Interviewer: A loop cysteine, with tyrosines and serines around it, marks our site on a bacterial repeat protein of the TIGR04042 family.

The target sequence is: MPEVHFDLHWPDGSEMHCYSPSTVVRDYFHAGESYPLAEFLRLSHDALTLAGDRVEAKYGYRCSSADSQLLAIERRGRQFANQARARVTVTRIDPPVAVTTVAVTTKES

The starting minibinder is: SVALAEKNMRDVVKRLRILKKKRKSPLFKEMLHHLRNQWKYHYEQNRGISKEFDRLAQEAKDLIIELQQ

This is the structural model for those sequences.
């Protein structure tokens, strides 16, 4: 299942339930972590752009839900642009990454 | 906006029609799953925004049901 949902708490405590068509968002965010607003917006742009690019590379069409999700995040983020210490918390990522998994290299030479 | 919502759902219908011609693709089920998720996203965000949007959403839903057979 390639899609991922992730939940946010904005600086005012409001929530947003977000969608990504690809698991790559799990490489950009960690559940329970808080990010400075500017960094969160940059990470969101990169993650959802890459997710949409992977859909396009595989299926031959642009993913409009990824584009719309990014627009919603950017629109909401602008409402906090004048708050110098604004932070966004990623409260949940579903399905989760196995956070205890360490890359184990079993190279045979 | 209404215009963007209608465009996005129209694009979903277009992609479902293309997918209908590719039933033998090894990616068919995966693409159908993905297009259903796109339909669901746009429908939940925009249902009732206009009569044309609701018509497009129903057309997409009917295609999804057909292709799931």
């Amino acid at each position: 299942m390639p899609e991922v949902h992730f939940d946010l708490h904005w600086p005012d405590g409001s929530e947003m339930h977000c969608y990504s068509p690809s698991t790559v968002v799990r490489d950009y965010f960690h559940a329970g972590e808080s990010y400075p607003l500017a960094e969160f917006l940059r990470l969101s742009h990169d993650a959802l752009t890459l997710a949409g690019d992977r859909v396009e590379a595989k299926y031959g069409y642009r993913c409009s839900s990824a584009d719309s999700q990014l627009l919603a995040i950017e629109r909401r983020g602008r409402q906090f642009a004048n708050q110098a210490r604004a932070r966004v918390t990623v409260t949940r990522i579903d399905p989760p990454v196995a956070v205890t998994t360490v890359a184990v290299t079993t190279k045979e030479s | 906006s209404v215009a963007l919502a209608e465009k996005n759902m129209r694009d979903v219908v277009k992609r479902l029609r293309i997918l209908k011609k590719k039933r033998k693709s090894p990616l068919f089920k995966e693409m159908l799953h993905h297009l259903r998720n796109q339909w669901k996203y746009h429908y939940e965000q925009n249902r009732g925004i206009s009569k044309e949007f609701d018509r497009l959403a129903q057309e997409a839903k009917d295609l999804i049901i057909e292709l799931q057979q």

How do they meet?

Designer: All structures and binding effects here are computed by a model, not measured. The binder's second helix lies across that cysteine, C63, reaching from the target's K58 and Y59 to its Y19 and Q69. Each step is compared with the parent sequence, the best design so far.

Interviewer: What does L27A do, early in that helix?

Designer: It ranks lower. The leucine rests against the target's K58 and Y59, while alanine makes no lasting contact, probably because it is too short.

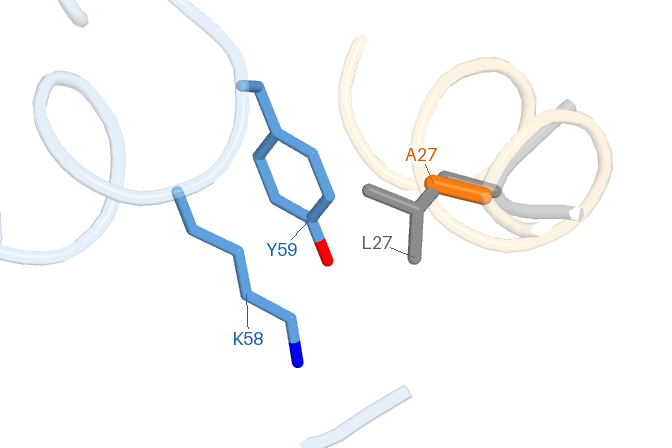
L27A beside target K58 and Y59, with the old side chain gray, the new one orange and target residues blue. Dashes in these pictures mark polar contacts in a single prediction; only those that persist from model to model count as bonds in the text.

Interviewer: And L35V, two turns along?

Designer: That is predicted to impair binding. Both side chains touch target Y61, but binder L27 loses its contact with target K58. Valine is shorter and less suited to a helix, which may shift the fit.

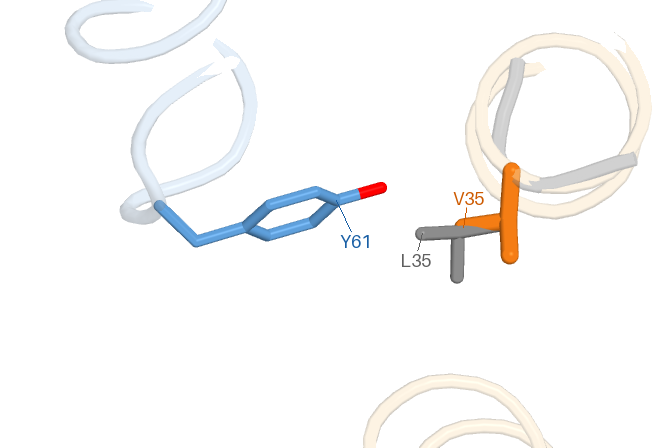
L35V with target Y61.

Interviewer: What about Q38Y, in the middle of the helix?

Designer: It ranks far lower. Glutamine lies against target C63 and hydrogen-bonds to the S64 side chain and the backbone of S64 and S65. With tyrosine, the binder cannot be placed reliably, suggesting that the ring is too bulky here.

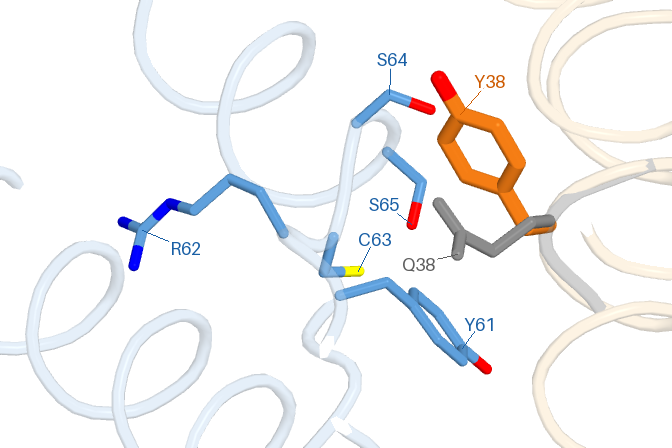
Q38Y laid onto the earlier design's pose, with target Y61 through S65.

Interviewer: Suppose L27F and Y41N come together?

Designer: The pair is expected to reduce affinity sharply. In the parent sequence, L27 touches target K58 and Y59, while Y41 lies against target Y19, S65, S68 and Q69 and hydrogen-bonds to the Q69 backbone. The variant has no dependable binding arrangement, and this step cannot separate the two changes.

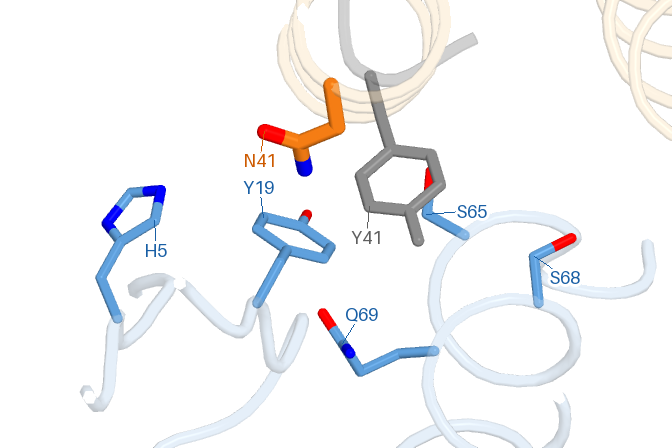
Y41N with target Y19, S65, S68 and Q69.

Interviewer: How about N8H in the first helix, with H34M in the second?

Designer: Together they rank lower. N8 only grazes target S64 and S68, whereas H8 settles against S64. M34 keeps the histidine's contacts with target V55, Y59 and Y61, but loses C63 and the hydrogen bond to Y61. Binder Q38 also loses its bond to the target's S65 backbone. Methionine cannot replace a polar ring's bonding, though either change could be responsible.

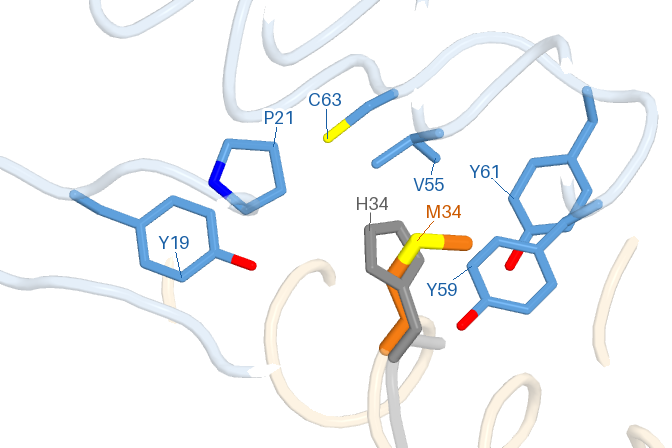
H34M among target V55, Y59, Y61 and C63.

Interviewer: What happens with L27N?

Designer: Binding is predicted to be impaired. Like alanine, asparagine gives up the contacts with target K58 and Y59. A small polar group seems a poor match for the lysine's hydrocarbon stem and the tyrosine's ring.

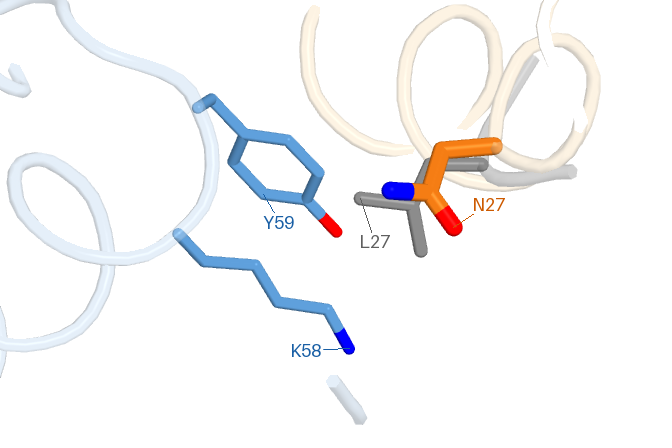
L27N near target K58 and Y59.

Interviewer: And E30H, one turn further on?

Designer: It is expected to reduce affinity. Glutamate forms a salt bridge with target K58 and a hydrogen bond with Y59. Histidine still touches Y59 but makes neither bond, and binder L27 loses contact with K58. The negative charge probably matters beside that lysine.

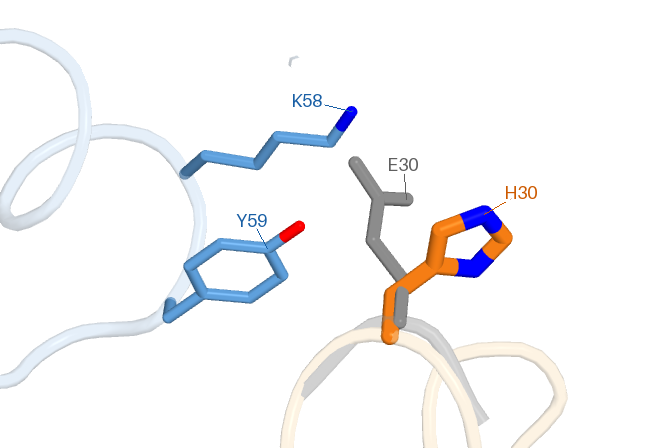
E30H with target K58 and Y59.

Interviewer: How does Q38E fare?

Designer: It ranks far higher and becomes the parent sequence. Glutamate keeps the contact with target C63 and the bonds to the S64 and S65 backbone. It now also rests against S65, and bonds to that serine's side chain instead of S64's. Backbone amides and hydroxyls are good partners for a carboxylate, which may explain the gain even though binder L27 loses target K58.

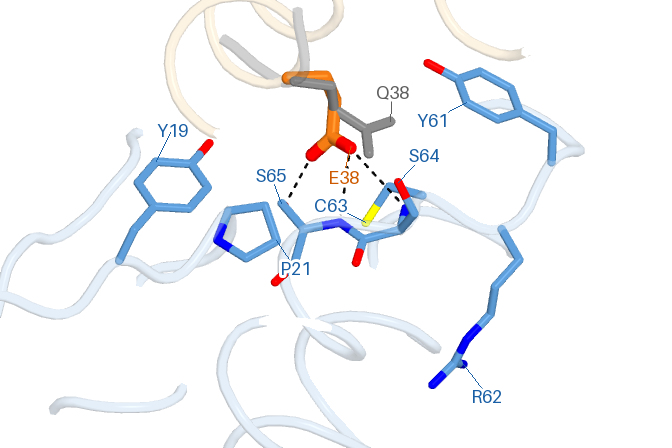
Q38E with target C63, S64, S65 and their neighbours.

Interviewer: From there, what does E38N do?

Designer: It is predicted to impair binding. Asparagine bonds to both target serines but loses C63 and the S64 backbone. Binder H34 loses target V55, C63 and its bond to Y61, while binder L27 gains contact with Y59 and binder M31 with Y61. The shorter side chain may make the helix settle differently.

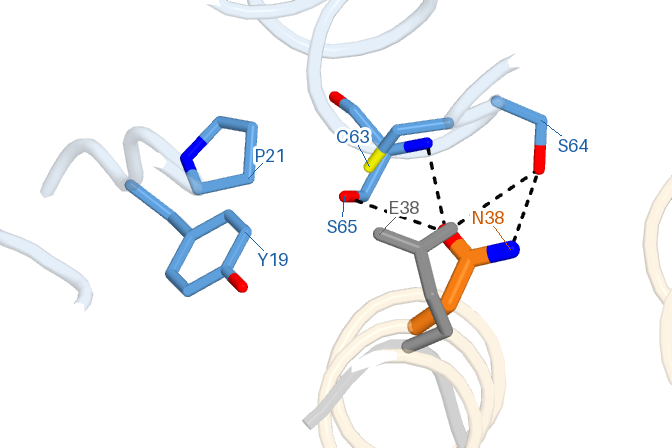
E38N beside target C63, S64 and S65.

Interviewer: And E38L?

Designer: That ranks far lower. No trustworthy complex emerges, so there are no new contacts to read. Leucine cannot make glutamate's hydrogen bonds to the target serines, and its forked shape may fit poorly.

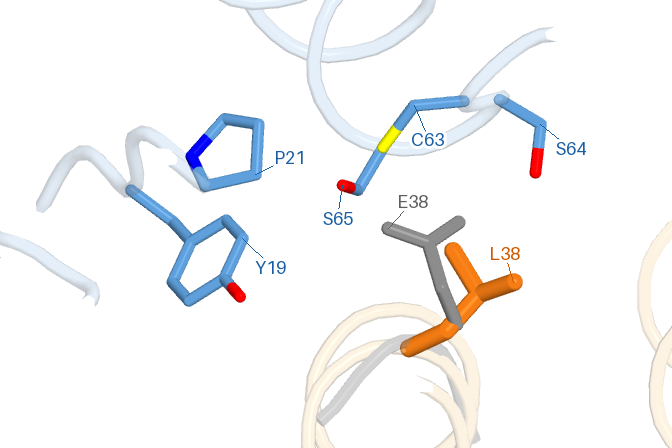
E38L with target Y19, P21 and C63 through S65.

Interviewer: What of M31I with N37R, both in the second helix?

Designer: The combination is expected to reduce affinity. Isoleucine touches target Y59 as methionine does. N37 hydrogen-bonds to target E3 and touches both E3 and Y19. Arginine makes a salt bridge with E3 and bonds to the target's M1 backbone, but leaves Y19, and binder H34 loses target C63. A new salt bridge is no guarantee of a gain, though neither change can be blamed alone.

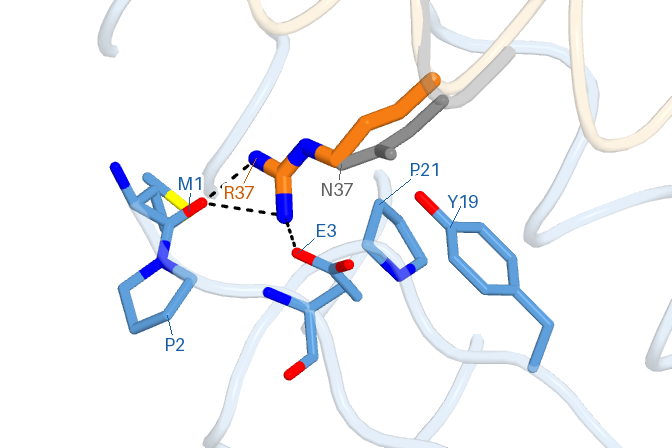
N37R with target M1, E3 and Y19.

Interviewer: What does N37I do by itself?

Designer: It is predicted to impair binding severely. Isoleucine still touches target E3 and Y19 but cannot hydrogen-bond to E3. Binder H34 loses target C63, while binder E38 gains a bond to S64. Covering the target's charged E3 without offering a polar partner may be the main cost.

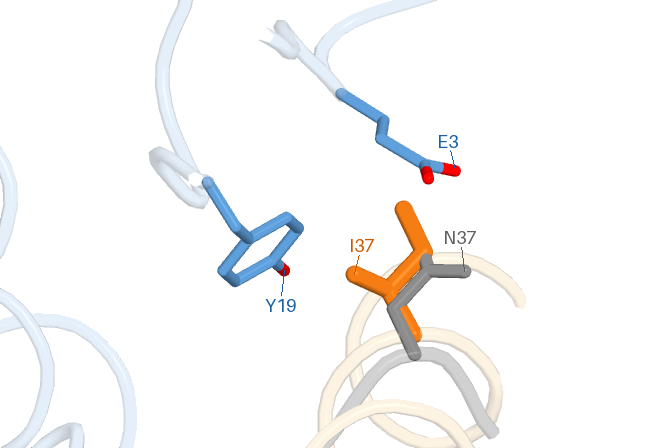
N37I beside target E3 and Y19.

Interviewer: And M31R?

Designer: It ranks lower. Arginine keeps the contact with target Y59 and adds a bond to its backbone, and binder E38 gains one to target S64. However, binder H34 and E38 both lose target C63, which may outweigh the added bonds.

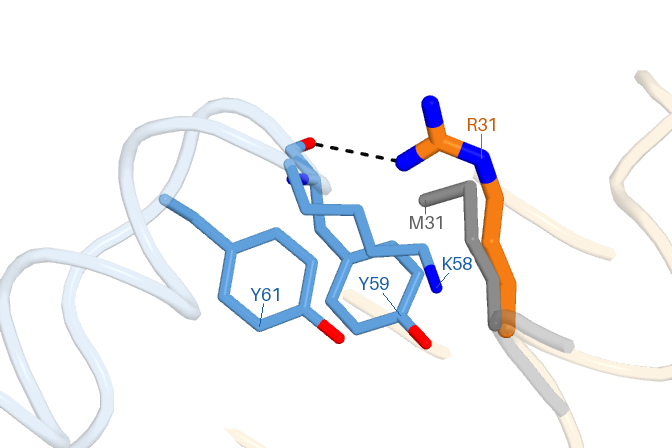
M31R with target K58, Y59 and Y61.

Interviewer: How do E38F and Y41T fare together?

Designer: They are expected to reduce affinity greatly. The binder finds no convincing position. Phenylalanine lacks glutamate's bonding to the target serines, and threonine lacks the ring that spans target Y19 to Q69, so either or both could be the cause.

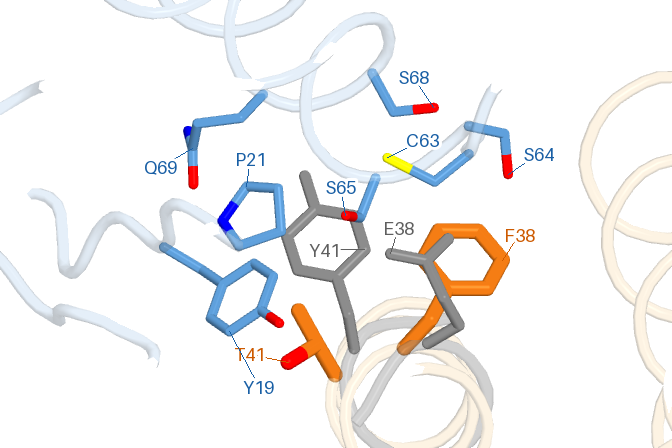
E38F and Y41T laid onto the earlier design's pose, with target Y19, C63, S64, S65, S68 and Q69.

Interviewer: What about Q45R, further along the second helix?

Designer: It is predicted to improve binding, and joins E38 in the parent sequence. Glutamine has no persistent target contact, whereas arginine hydrogen-bonds to the backbone of target H17. Its length probably lets it reach that strand and extend the interface. Binder E38 also gains a bond to target S64 and loses contact with C63.

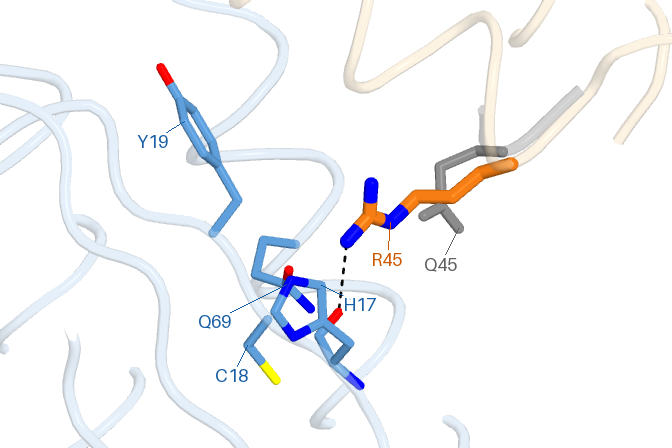
Q45R with target H17, C18, Y19 and Q69.

Interviewer: And Y41N, this time alone?

Designer: It ranks far lower. Asparagine touches target Y19 and bonds to S65, but gives up the tyrosine's contacts with S68 and Q69, including the backbone bond. Binder H42 gains a bond to target S65, while binder E38 loses one to the S64 backbone. A small amide apparently cannot replace the broad ring.

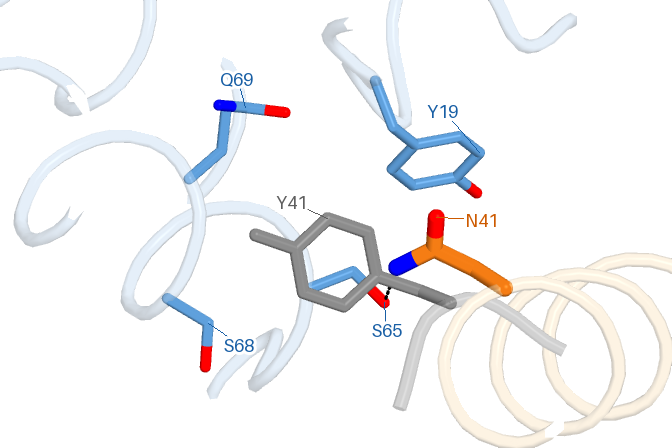
Y41N among target Y19, S65, S68 and Q69.

Interviewer: What does W39Y do, in the same helix?

Designer: It ranks about the same, so the parent sequence stays. Neither ring makes steady contact with the target, which fits that result.

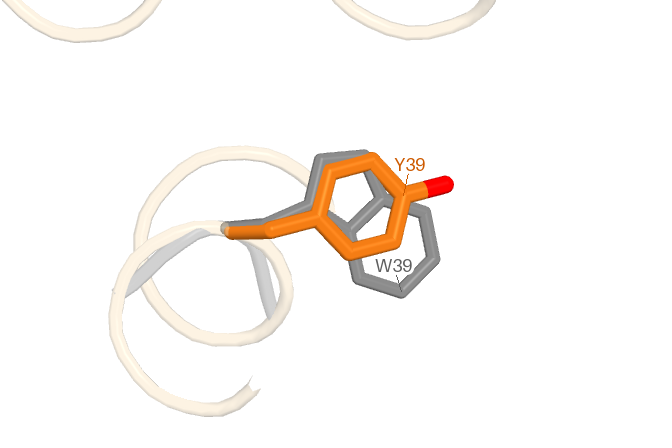
W39Y, with no target residue close enough to be drawn.

Interviewer: And E38M together with W39Y?

Designer: That pair is expected to enhance affinity, and both changes are carried forward. Methionine gives up glutamate's hydrogen bonds and lies against target C63 and S64, while binder M31 gains contact with target Y61. Y39 still has no steady contact and is neutral alone, so E38M probably supplies the gain. A slender, flexible chain may fit against the cysteine where leucine cannot.

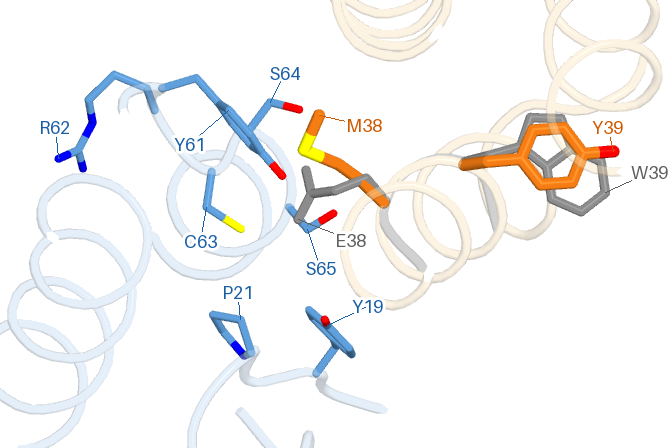
E38M and W39Y with target Y61 through S65, Y19 and P21.

Interviewer: How does Y41R fare?

Designer: Binding is predicted to be strongly impaired. Tyrosine spans target Y19, S65, S68 and Q69, and with arginine no reliable complex is found. Length and hydrogen bonding seem unable to stand in for the aromatic ring.

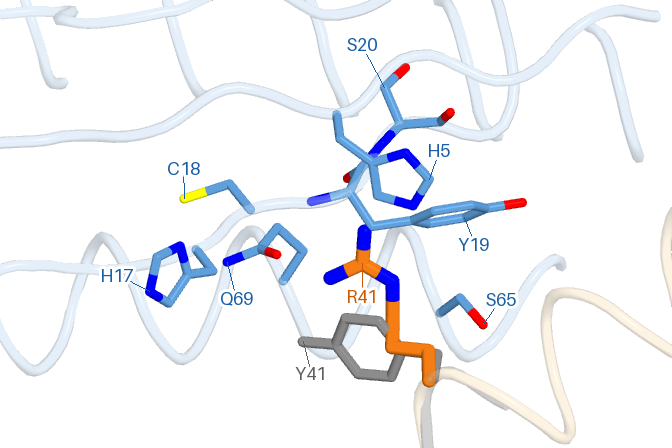
Y41R with target H17, Y19, S65 and Q69.

Interviewer: Which design comes out best overall?

Designer: The one carrying Q38M, W39Y and Q45R. It ranks far higher than the start, and its interface is predicted with confidence.

Its sequence is: SVALAEKNMRDVVKRLRILKKKRKSPLFKEMLHHLRNMYKYHYERNRGISKEFDRLAQEAKDLIIELQQ

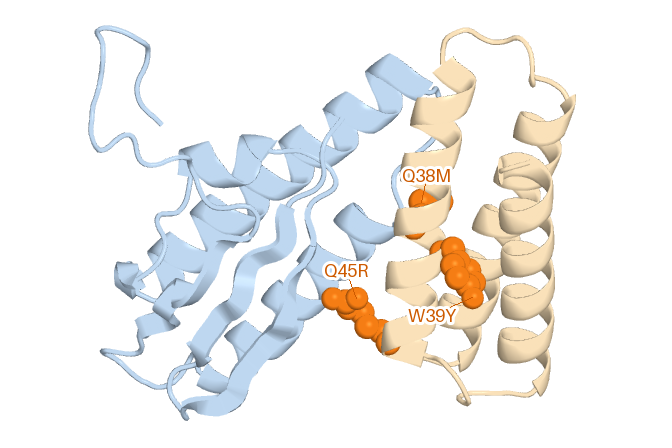
The whole final complex, with the target pale blue, the binder pale orange and side chains that differ from the start as orange spheres.

Interviewer: So what does this target want from a binder?

Designer: The predictions favor a long, slender side chain at binder position 38, against target C63 and the serines. Methionine appears best, then glutamate, while leucine, asparagine and aromatic rings, which all branch nearer the backbone, fare poorly. They favor tyrosine at 41 across target Y19 and Q69, asparagine at 37 to bond with target E3, and arginine at 45 to reach the target's H17 backbone.

Around target K58, Y59 and Y61, they favor keeping the binder's acidic E30 and hydrophobic M31 and L35, and probably H34, which changes only as part of a pair. Leucine also beats smaller residues at 27, though it has no steady contact in the final complex. Position 39 accepts tryptophan or tyrosine. Above all, the predictions argue against losing the ring at 41, putting isoleucine at 37, or placing leucine or a ring at 38.